# Mutating a minibinder against a four helix bundle protein

Target, a four helix bundle protein (possibly one domain of it): MYHSFENLEVWKKAYRLIIQIYSAFSSTKEYFIRDQILRSSLSIPSNIAEGAERNSKQEFIRFLHIAKGSCGELRTQLMIARDLKLMDNAEEFINQTIEISSMLHGLIKKIEASQNKTSKQ

Starting binder: ESELARRIKAFRAAGGEPTREEVLEQARRVVAVLDAGELTEEDIPLIREAFGRYPEVFEATIRLMQ

All structures and binding outcomes here were computed, and none came from a measurement.

Round 1. G52S left the modelled interaction about the same, so the starting design remained the baseline. Gly52, in the binder's third helix, had no steady contact with the target. Serine only grazed target Glu30, and binder Arg48 lost its hydrogen bond to the backbone of target Leu84.

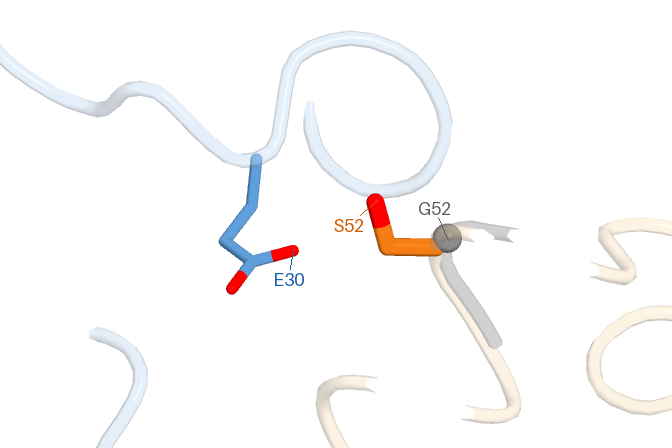
G52S beside target Glu30, with the old side chain in gray, the new one in orange and the target in blue. Dashes in these pictures mark polar contacts in a single prediction; the text counts only contacts that most of the models share.

Round 2. L34R with I62V strengthened the predicted interaction and became the baseline. In the binder's second helix, Leu34 had rested against target Asp83. Arginine formed a salt bridge with that acidic side chain, a plausible gain despite the like charge of target Arg82 nearby. In the fourth helix, the shorter Val62 still met target Thr76 and Gln77 but no longer reached Ile80. Binder Phe58 gained contact with target Gln77 and binder Gln66 with target Thr76, while binder Leu39 eased away from Asp83. Neither mutation was tested alone.

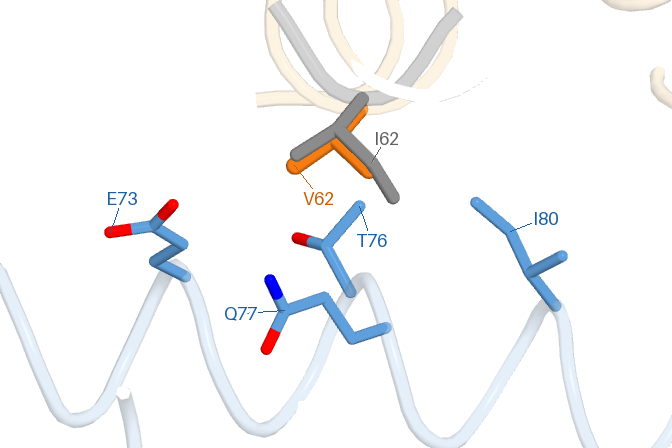
I62V among target Glu73, Thr76, Gln77 and Ile80.

Round 3. P55T with V62G made the modelled interaction far weaker, and both were dropped. In the binder's fourth helix, Pro55 had lain against target Phe32, and Val62 against target Thr76 and Gln77. The variant could not be placed reliably on the target. Glycine removes side-chain packing and tends to destabilize helices, but the more polar threonine may also have contributed.

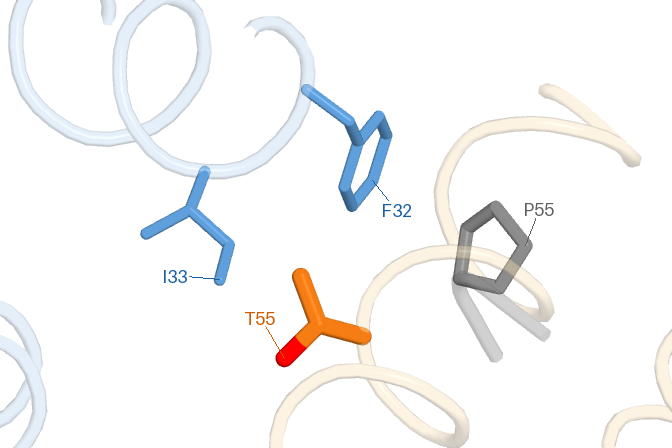
P55T laid onto the earlier design's pose, near target Phe32 and Ile33.

Round 4. R48N weakened predicted binding, so arginine stayed. From the third helix, binder Arg48 had touched target Glu30, Leu84 and Leu86 and donated a hydrogen bond to the Leu84 backbone. Asparagine still met Glu30 and Leu84 but lost Leu86 and the hydrogen bond, probably because it was too short.

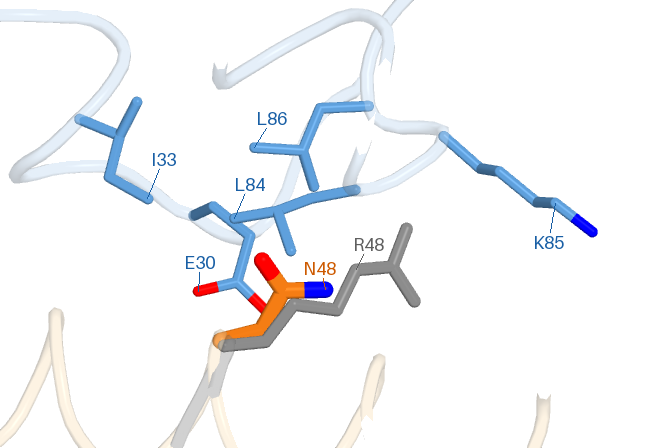
R48N with target Glu30, Ile33, Leu84, Lys85 and Leu86.

Round 5. With R7K and F58Y, the modelled interaction became much weaker, and the baseline stood. Binder Arg7, in the first helix, had no steady target contact, whereas Phe58, in the fourth, had nestled among target Phe32, Ile33, Gln36, Gln77 and Ile80. No dependable pose emerged, so contacts could not explain the loss or assign it to either mutation.

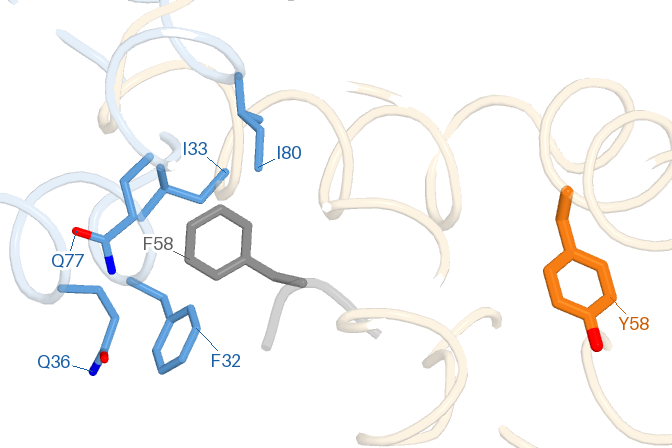
F58Y overlaid on the earlier design's pose, with target Phe32, Ile33, Gln36, Gln77 and Ile80.

Round 6. I44V and R48G gave a weaker predicted interaction and were set aside. In the binder's third helix, Val44 kept isoleucine's contact with target Leu84 but lost Lys85. Gly48 only skimmed the target, without arginine's packing or hydrogen bond. The salt bridge from binder Glu41 to target Lys85 also disappeared. Shortening both side chains apparently loosened the hold on this helix end and loop of the target.

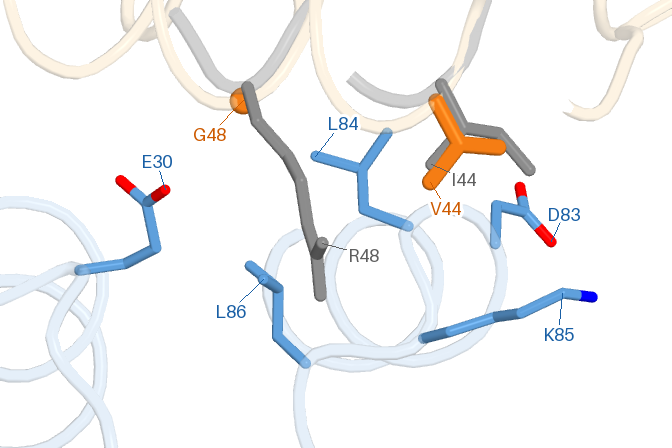
I44V and R48G with target Glu30, Asp83, Leu84, Lys85 and Leu86.

Round 7. R48P with F51M greatly weakened the modelled interaction, leaving the baseline unchanged. Binder Phe51, in the third helix, had packed against target Ile33 and Leu84, next to Arg48. The variant had no trustworthy pose. Proline cannot supply arginine's hydrogen bond and may have distorted the helix, while methionine replaced a rigid ring with a flexible chain.

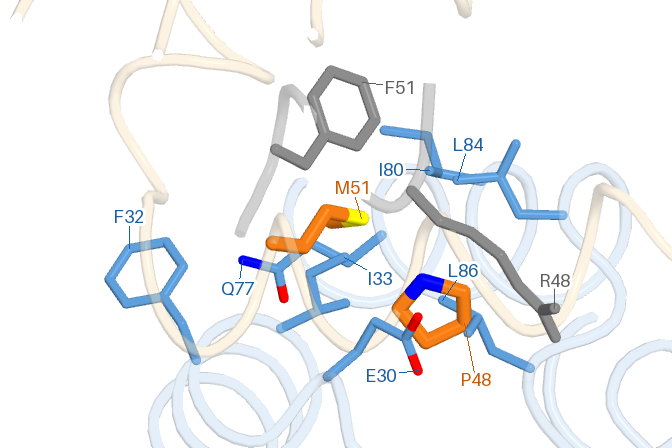
R48P and F51M laid onto the earlier design's pose, with target residues including Glu30, Ile33, Leu84 and Leu86.

Round 8. F51I alone made predicted binding far weaker and was discarded. The binder no longer docked with confidence. Isoleucine is also hydrophobic, which suggests that spanning target Ile33 and Leu84 depended on the reach and flat shape of the phenylalanine ring.

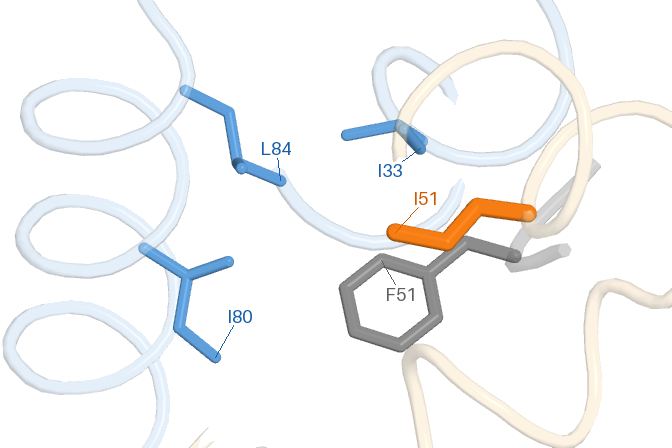
F51I facing target Ile33, Ile80 and Leu84.

Round 9. After F51N, the modelled interaction was again much weaker, so Phe51 was retained. This variant also lacked a reliable pose. A small polar amide was probably a poor partner for the nonpolar side chains of target Ile33 and Leu84.

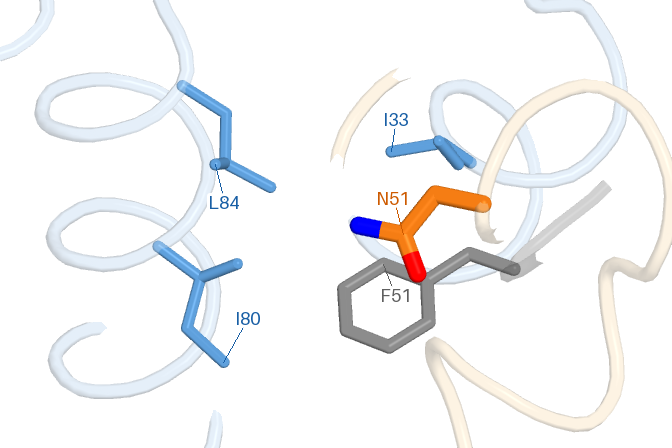
F51N facing target Ile33, Ile80 and Leu84.

Round 10. V30I with G52S produced a stronger predicted interaction, and both were carried forward. Neither binder position 30, in the second helix, nor position 52 touched the target steadily before or after. Elsewhere, binder Arg63 gained a salt bridge with target Glu73. The effect may have been indirect, through helix packing or stability. G52S alone had been neutral, but on a different baseline, so the credit remained uncertain.

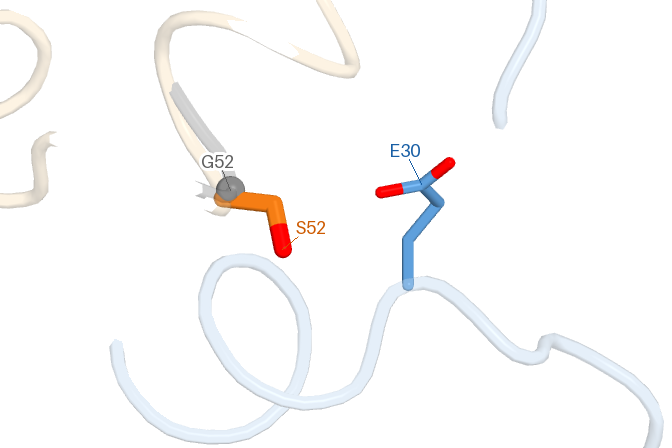
G52S near target Glu30.

Round 11. V62W weakened the modelled interaction sharply, and valine stayed. Binder Trp62 kept the contacts with target Thr76 and Gln77 and added Glu73, while binder Ser52 gained a hydrogen bond to target Glu30. These additions did not explain the loss. Perhaps the bulky ring fitted poorly against this largely polar stretch of target helix.

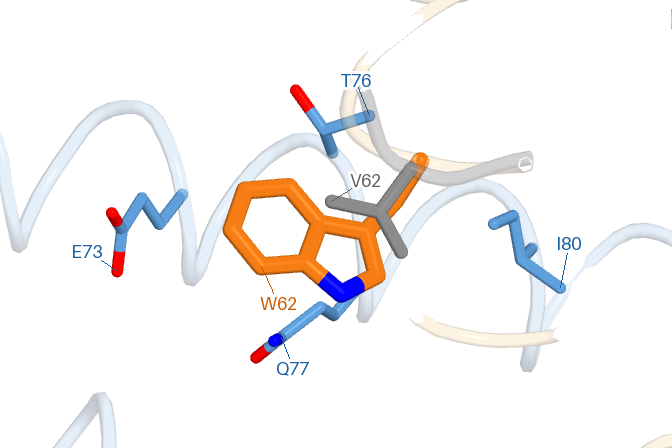
V62W among target Glu73, Thr76, Gln77 and Ile80.

Round 12. L39K with F58A left predicted binding far weaker, and neither was kept. Leu39, in a binder loop, had only brushed target Asp83, whereas binder Phe58 had contacted target Phe32, Gln36, Gln77 and Ile80. Removing the ring seemed the likelier cause, although the mutations came together and the variant's placement was uncertain.

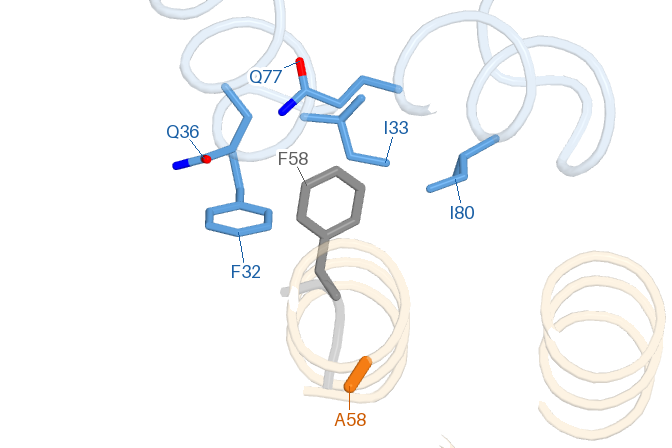
F58A with target Phe32, Ile33, Gln36, Gln77 and Ile80.

Round 13. R34N and P55L together greatly weakened the computed interaction, so the baseline held. No convincing pose was found. Neutral asparagine could not reproduce the salt bridge from binder Arg34 to target Asp83, and leucine may have disturbed the fit of binder position 55 against target Phe32. Either could have been responsible.

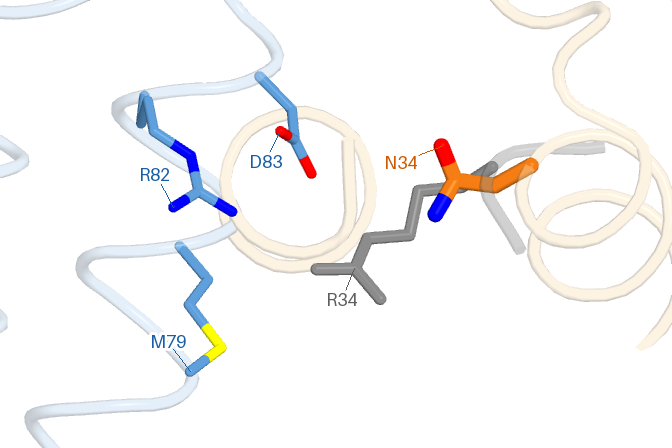
R34N overlaid on the earlier design's pose, beside target Met79, Arg82 and Asp83.

Round 14. F58Y on its own made the modelled interaction stronger and entered the baseline. Binder Tyr58 stayed against target Phe32, Gln36 and Ile80 but left Gln77. Target Glu73 gained contact with binder Gln66 and lost its salt bridge to binder Arg63. A ring bearing a hydroxyl may suit this mix of nonpolar and polar neighbours, though no new hydrogen bond appeared. The contrast with round 5 could reflect R7K there, or the Ile30 and Ser52 acquired since.

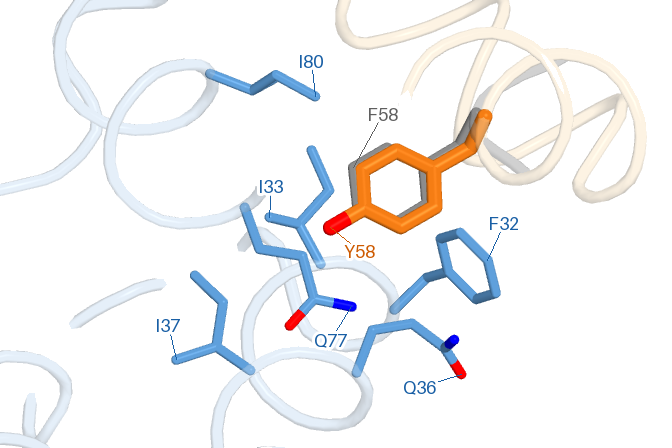
F58Y among target Phe32, Ile33, Gln36, Ile37, Gln77 and Ile80.

Round 15. With E41D and Y58L, predicted binding weakened, and both were dropped. In the binder's third helix, Asp41 preserved the salt bridge to target Lys85. Leu58 kept tyrosine's partners and added target Ile33, but its neighbours rearranged. Target Phe32 met binder Phe51 and Ser52 instead of Pro55, binder Phe51 lost target Ile33, and binder Arg48 lost target Glu30. The smaller leucine may have shifted how the binder sat, though aspartate could have contributed.

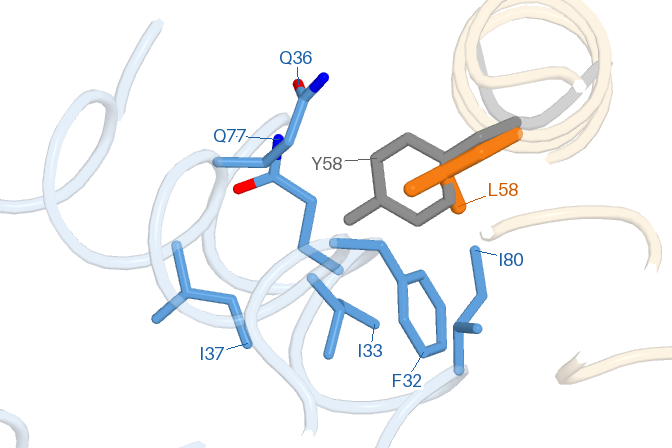
Y58L among target Phe32, Ile33, Gln36, Ile37, Gln77 and Ile80.

Round 16. V62S with M65H made the modelled interaction far weaker and was not adopted. On the binder's fourth helix, Val62 had covered target Thr76 and Gln77, and Met65 had covered target Thr76 and Ile80. The variant could not be positioned with confidence, plausibly because polar side chains had replaced this nonpolar surface.

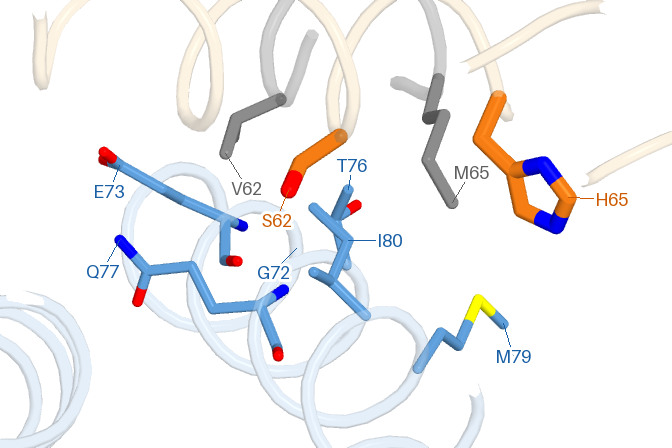
V62S and M65H laid onto the earlier design's pose, with target residues including Thr76, Gln77 and Ile80.

The best design came from round 14 and carried V30I, L34R, G52S, F58Y and I62V. Its predicted interaction was far stronger than that of the starting binder, and its interface was modelled with confidence.

Final binder: ESELARRIKAFRAAGGEPTREEVLEQARRIVAVRDAGELTEEDIPLIREAFSRYPEVYEATVRLMQ

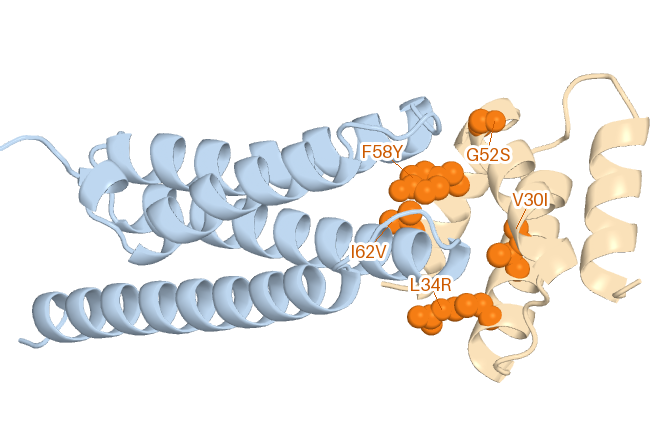
The final complex, with the target in pale blue, the binder in pale orange and side chains that differ from the start as orange spheres.

Against this target, the predictions favor aromatic rings over the nonpolar patch formed by target Phe32, Ile33, Ile80 and Leu84: phenylalanine at binder position 51 and, in the final background, tyrosine at 58. Binder Ile44, Ile47, Pro55 and Met65 supply the surrounding nonpolar packing, and a compact valine suits position 62. Among charged residues, they favor a long arginine at 48 to reach the target backbone at Leu84 and Lys85, an arginine at 34 facing target Asp83, and an acidic residue at 41 facing target Lys85. They argue against losing the ring at 51, shortening 48 or placing tryptophan at 62. Less directly, because the evidence came from paired mutations, they also disfavor a non-aromatic residue at 58, replacing Pro55, glycine or proline at 48, glycine or serine at 62, and histidine at 65.